User: The target is the addiction module antidote protein, HigA family, from Burkholderiales, possibly just one domain of it.

Target sequence: MTPMHNPPHPGAVLSDWLEGLDGITITAFAAHLGVTRATLSRILNGHASITPDIAIRLEEALGASREMWCGMQMAYDLWIAAQKPRKRIEPLARPATAVKKEDTTGA

Starting minibinder sequence: SDEELVKEIKKRVKKYGDKVKVIFKGKLLIVDIAKKDVNKKELKKIAEKAKETIIKAAKKAGYRIKEVNVMISKKGKKFMILIWFQ

Folding the sequences together gives this model.
């Protein structure tokens, strides 16, 4: 699976969806989900993650699966983490096929 | 290419709504369509047709679909189709 490049925060997807719904406020939608307005606001602004609990509530409210909401969050988190400077970690064990291929084709 | 798929999808789904937004980042395709002056039953039918059109275009372009989700607004006269590719 190719890593996702610059995926949207799921809160941005949710915020865009909600802007198209006449008359619903963040306060009203938070109450509908059974969460605080502060919790929902932080998710919509991309400052908090969609947790599995929130993903389940969103599935019930909106129809997109909990796996879709959690998957979007994981893709975003992975991309963000990958943007940070990282030291390479050596594998503890190498697949026999991969090691042999690298040895025979060597740089 | 992802850009070619986005262009093709925009072209094919224009007829399903008054405003169309297509985002493709990584393996996630999002198609957001707003349609004025339709009732809920008609919007649901349009969403299913749009979904089928998008899936067909993506498969023809060589993409393999992992998951499809549809959100249909009861009040806002819009729907969103979300597709994960493998």

Every structure and binding outcome discussed here is a computational prediction, not a measurement.

The first design is F24M/K78R/W84M. Binder F24 has no steady contact, K78 touches target D16, W17 and G20, and W84 lies against target M4, M68, G71 and M72. Does the binder become less sticky?

Expert: Yes, it is predicted to be less sticky, so the start remains the current lead. M24 stays free, R78 keeps only target W17, and M84 only target M68. Binder I30 also leaves target V13. The thinner contact may explain the loss, though no single replacement can be blamed.

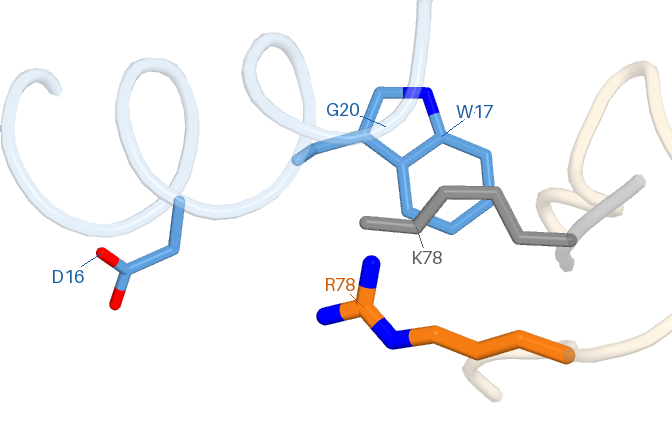
K78R near target D16, W17 and G20, with the old side chain gray, the new one orange and target residues blue. In every panel, a dashed line is a polar contact in that particular model; some don't hold up in repeat predictions, and the text doesn't count them.

User: Binder G26 grazes target M4 and H5, while N69 touches target A64 and M68 and hydrogen-bonds to the S65 backbone. Is G26Y/N69Q a stronger binder or a weaker one?

Expert: A weaker one, by prediction, with no reliable placement on the target. The loop may need glycine's flexibility, or glutamine may be too long for the backbone bond.

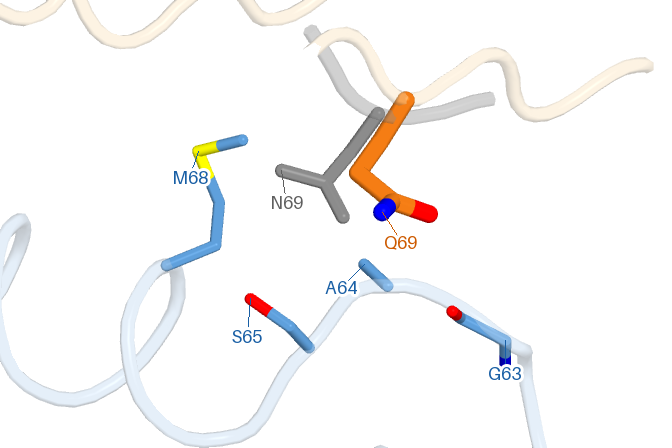
N69Q beside target G63, A64, S65 and M68.

User: Could N69D/K78R/W84M weaken the interaction? Binder N69 sits by target S65, K78 by W17, and W84 by M68 and M72.

Expert: Unlikely; it should strengthen it greatly, and this becomes the current lead. D69 keeps the backbone bond and adds a hydrogen bond to the target S65 side chain. R78 bonds to the target W17 backbone, M84 covers target M68, G71 and M72, and binder L28 gains target P8. The other two replacements also appeared in the losing first design, which points to aspartate, a good hydrogen-bond acceptor.

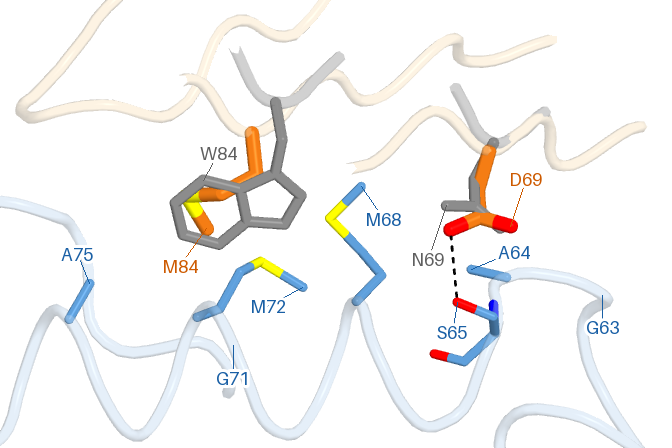
N69D and W84M with target A64, S65, M68, G71 and M72.

User: Binder D32 is near the like-charged target D16. Binder E67 and D69 both bond to target S65, with E67 also near the target's own E67. Is D32S/E67I/D69T less sticky?

Expert: Yes, far less in the prediction. S32 has no steady contact, I67 touches only target M68, and T69 bonds only to the S65 backbone. Losing the other bonds to that serine probably outweighs any relief of repulsion.

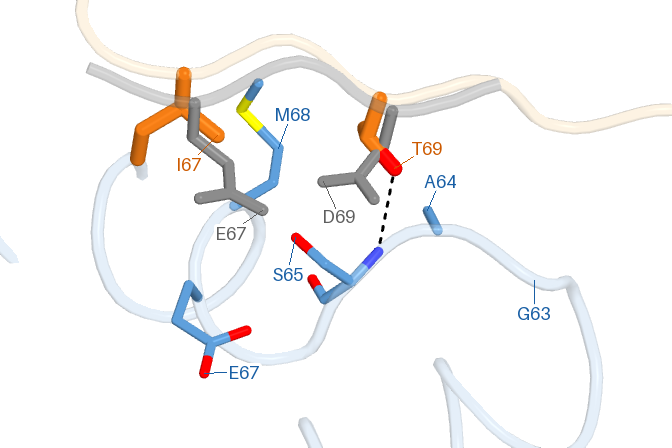
D69T and E67I around target A64, S65, E67 and M68.

User: Binder D2 brushes target H5, and M71 nestles among target W17, L62, A64 and W69. Which describes D2G/M71S, stronger or weaker?

Expert: Much weaker is the prediction, and no dependable complex emerges. Small, polar serine would probably leave that hydrophobic pocket unfilled, although glycine could also unsettle the first helix.

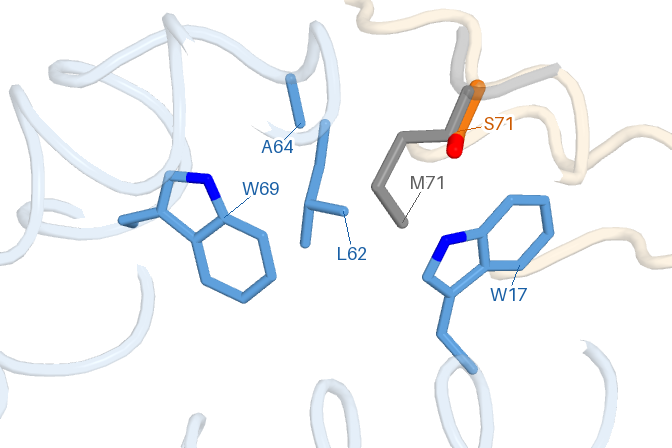
M71S laid onto the earlier design's pose, among target W17, L62, A64 and W69.

User: Could D69N/M84E weaken binding? Binder D69 holds target S65, and M84 rests on target M68, G71 and M72.

Expert: Yes, it likely weakens it severely, leaving the pose uncertain. Glutamate would put a charge against greasy methionines, and asparagine may give up the extra serine bond.

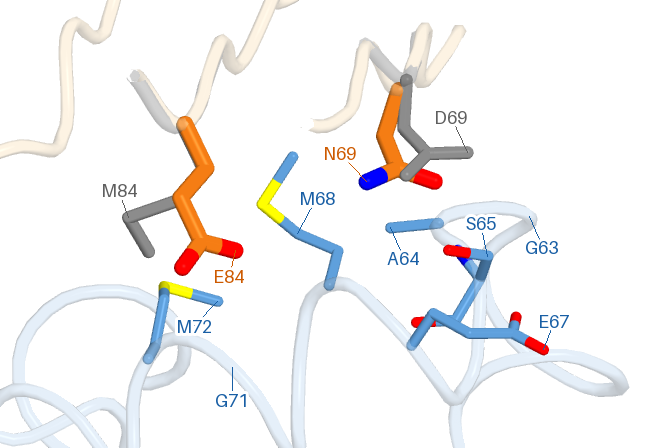
D69N and M84E laid onto the earlier design's pose, near target S65, M68, G71 and M72.

User: Binder I23 and K59 make no lasting contact, while M84 covers target M68, G71 and M72. Does I23K/K59E/M84F reduce stickiness?

Expert: No, it is modelled as about equally sticky, and the current lead stays. K23 forms a salt bridge with target D16 as binder K21 loses its own, and binder K25 gains target N6. E59 remains free, and F84 touches target M68, G71 and A75. These look like even trades.

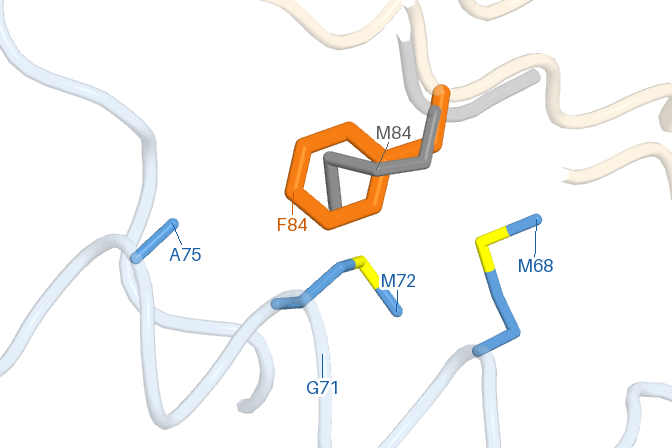
M84F against target M68, G71, M72 and A75.

User: Binder I30 contacts target V13, and M71 fills the pocket by target W17 and W69. Is I30F/M71Y stronger or weaker?

Expert: Far weaker, as computed, with no trustworthy pose. Rigid rings may not fit where smaller aliphatic side chains do, and either replacement could be responsible.

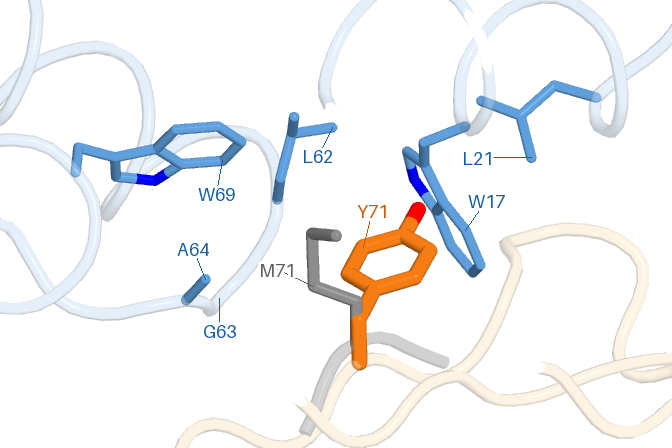
M71Y laid onto the earlier design's pose, near target W17, L62, A64 and W69.

User: Binder K21 pairs with target D16, K25 skims target N6, P7 and P8, and I72 grazes target W17. Could K21L/K25Y/I72M weaken the interaction?

Expert: Yes, a large loss is expected, and the binder finds no convincing position. Leucine cannot form the salt bridge, which may matter with no substitute lysine, but the cause is unresolved.

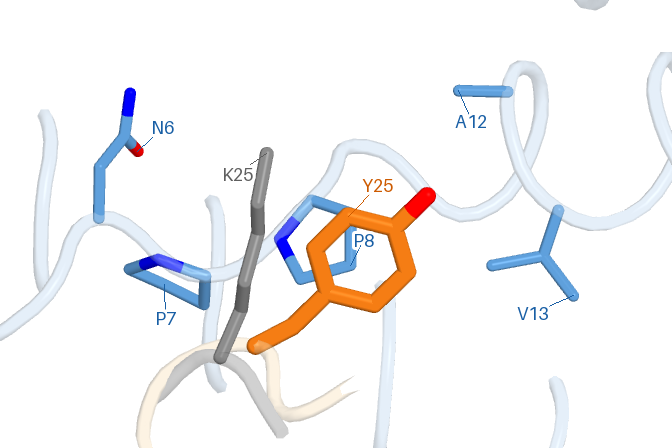
K25Y laid onto the earlier design's pose, beside target N6, P7 and P8.

User: Binder D69 bonds to target S65, M71 sits against target W17 and L62, and M84 against target M68 and M72. Is D69N/M71K/M84W less sticky?

Expert: Yes, it is predicted to be much less sticky, without a reliable pose. Positions 69 and 84 merely revert to their starting residues, so lysine is the likely reason the pose is lost: it would bury a charge in a hydrophobic pocket.

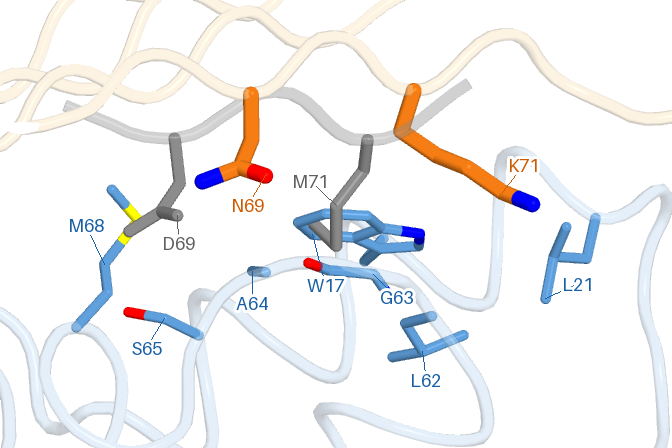
D69N and M71K with target W17, L62, A64, S65 and M68.

User: Binder Q86 has no steady contact, and D69 bonds to both the backbone and side chain of target S65. Is D69N/Q86A stronger or weaker?

Expert: Much weaker, in the prediction. N69 still touches target A64, S65 and M68 but keeps only the backbone bond. Since A86 is also free of the target, this is the clearest suggestion that aspartate matters at 69.

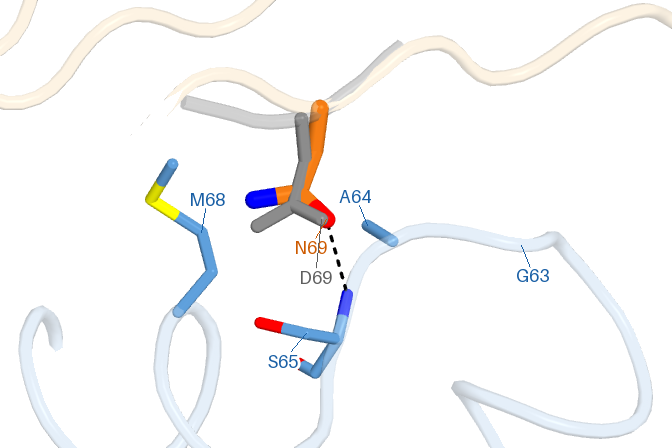
D69N beside target G63, A64, S65 and M68.

User: Could D2Y/E67Q/L82Y weaken binding? Binder D2 brushes target H5, E67 bonds to target S65, and L82 presses on target M68 and M72.

Expert: Yes, it likely weakens it sharply, and no credible pose results. Tyrosine at 82 may crowd the methionines, though the three effects cannot be separated.

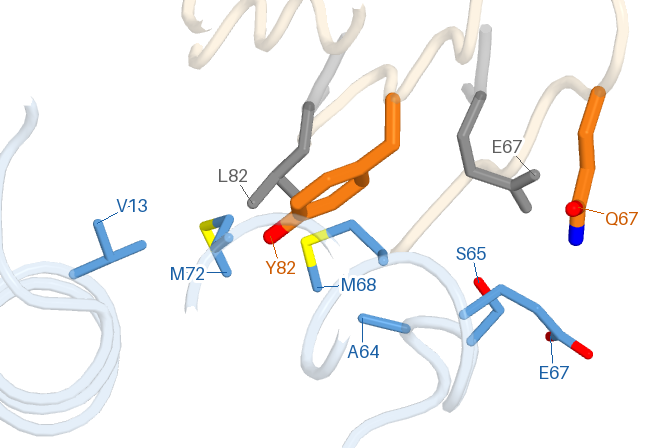
L82Y and E67Q near target S65, E67, M68 and M72.

User: Binder D32 lies near target D16, while F79 and I83 only graze target W17 and M68, respectively. Does D32T/F79M/I83V lower stickiness?

Expert: No, it is predicted to be stickier and becomes the current lead. T32, M79 and V83 only brush those same residues, and binder I30 loses target V13. Removing a negative charge near target D16 plausibly helps, but the earlier design containing D32S lost, so this remains unproven.

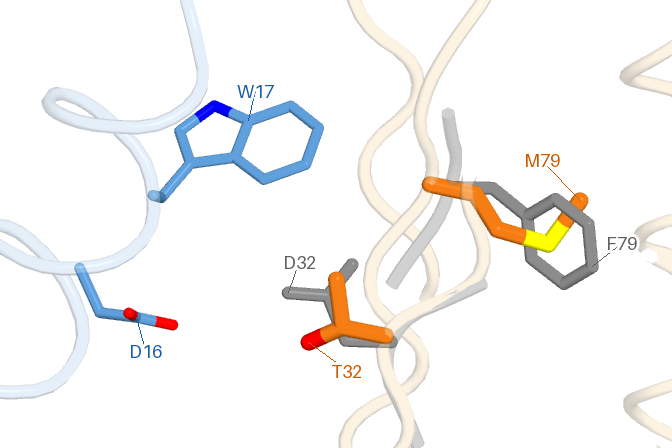
D32T and F79M near target D16 and W17.

User: Binder L43 makes no steady contact. Binder E67 bonds to target S65 and touches M68, close to target E67. Is L43M/E67Q stronger or weaker?

Expert: Stronger, by prediction, making it the current lead. M43 stays free, while Q67 keeps both contacts and now rests against target E67. Binder R78 trades its links to target D16 and the W17 backbone for a bond to the G20 backbone. Glutamine probably removes repulsion while preserving hydrogen bonding, which suggests the tyrosines caused the earlier loss with E67Q.

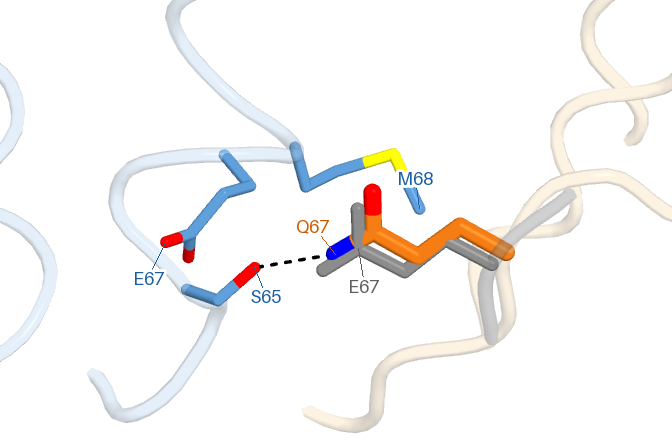
E67Q beside target S65, E67 and M68.

User: Binder V70 skims target G63 and A64, M80 leans on target W17, and M84 on target M68 and M72. Could V70I/M80R/M84W weaken the interaction?

Expert: Yes, it likely weakens it greatly. Yet R80 keeps target W17 and adds a D16 salt bridge and a V13 backbone bond, while W84 adds target G71. I70 has no steady contact, and binder Q67 leaves target E67. The contacts hardly explain the loss; partly burying arginine may cost more than its bonds repay.

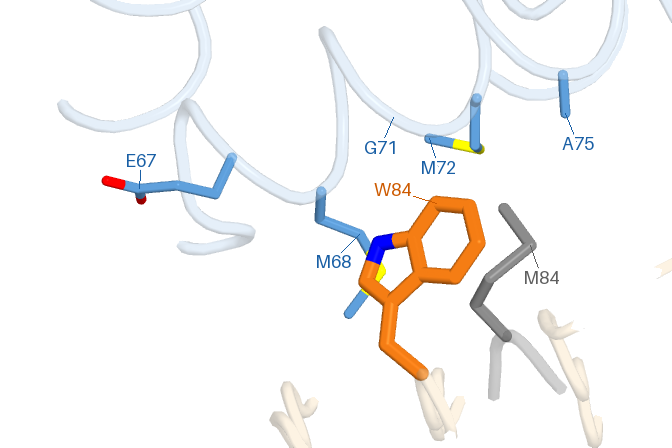
M84W against target E67, M68, G71, M72 and A75.

User: Neither binder E3 nor K66 steadily touches the target. Is E3N/K66F less sticky?

Expert: No, about equally sticky is the prediction, so it is not kept. N3 just grazes target P3 and F66 stays free, consistent with peripheral positions.

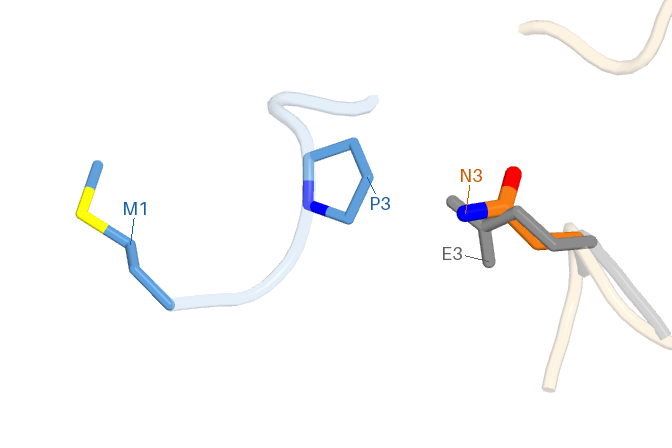
E3N near target M1 and P3.

User: Binder T32 brushes target D16, V70 skims target G63 and A64, and R78 touches target W17 and bonds to the G20 backbone. Is T32N/V70I/R78K stronger or weaker?

Expert: Neither; it should bind about equivalently, and the current lead stays. N32 hydrogen-bonds to target D16, I70 changes little, and K78 keeps target G20 but loses W17. Binder M80 gains target V13 and D16, while binder K21 loses its salt bridge. The gains and losses may cancel.

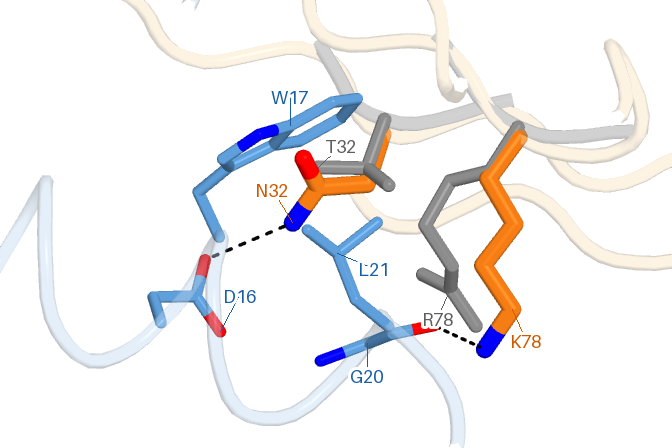
R78K and T32N with target D16, W17, G20 and L21.

User: Binder M71 occupies the pocket of target W17, L62, A64 and W69, and L82 touches target M68. Could M71A/L82A weaken binding?

Expert: Yes, a steep loss is expected, with no dependable pose. Alanines probably leave gaps in the hydrophobic center of the interface.

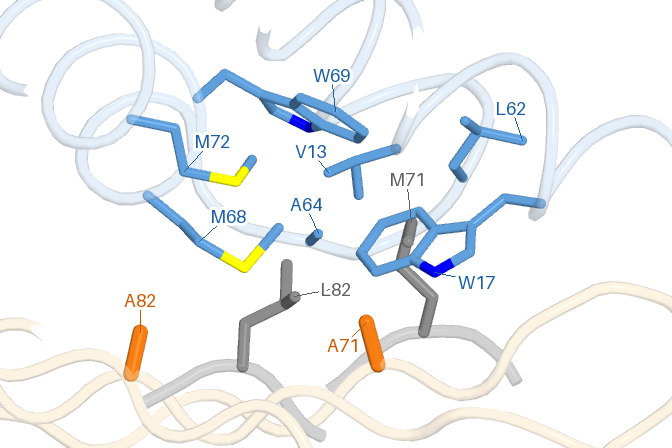
M71A and L82A laid out with target W17, L62, A64, M68, W69 and M72.

User: Which design is best overall, and what does this target want?

Expert: The best carries D32T/L43M/E67Q/N69D/K78R/F79M/I83V/W84M. It is predicted to bind far better than the start, with a confidently modelled interface.

Final sequence: SDEELVKEIKKRVKKYGDKVKVIFKGKLLIVTIAKKDVNKKEMKKIAEKAKETIIKAAKKAGYRIKQVDVMISKKGKRMMILVMFQ

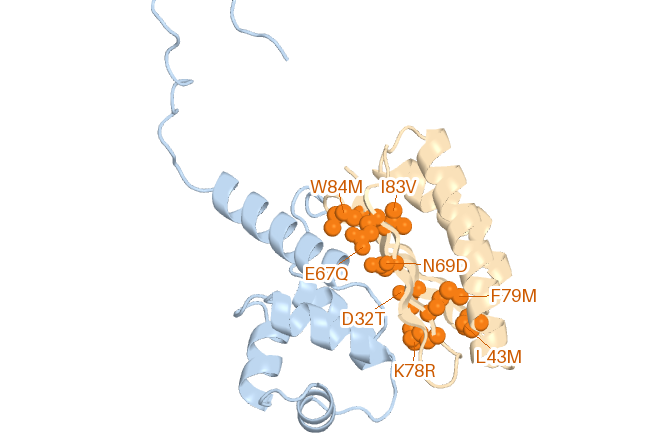
The whole final complex, with the target pale blue, the binder pale orange and side chains that differ from the start as orange spheres.

The predictions favor a binder sheet with a hydrophobic center. Binder M71 fills the pocket of target W17, L62, A64 and W69, M80 covers target W17, and L28, L82 and M84 meet the patch around target M68 and M72. Phenylalanine also appears tolerated at 84.

At the edges, they favor binder aspartate at 69 and neutral glutamine at 67, both bonding to target S65. Near target D16 they favor a lysine such as binder K21 and an uncharged residue at 32, with arginine or lysine at 78 reaching the target G20 backbone.

They disfavor designs with small, charged or aromatic residues at binder 71, asparagine, glutamine or threonine at 69, arginine at 80, alanine or tyrosine at 82, or glutamate at 84. These replacements all came alongside others, so each warning is an inference.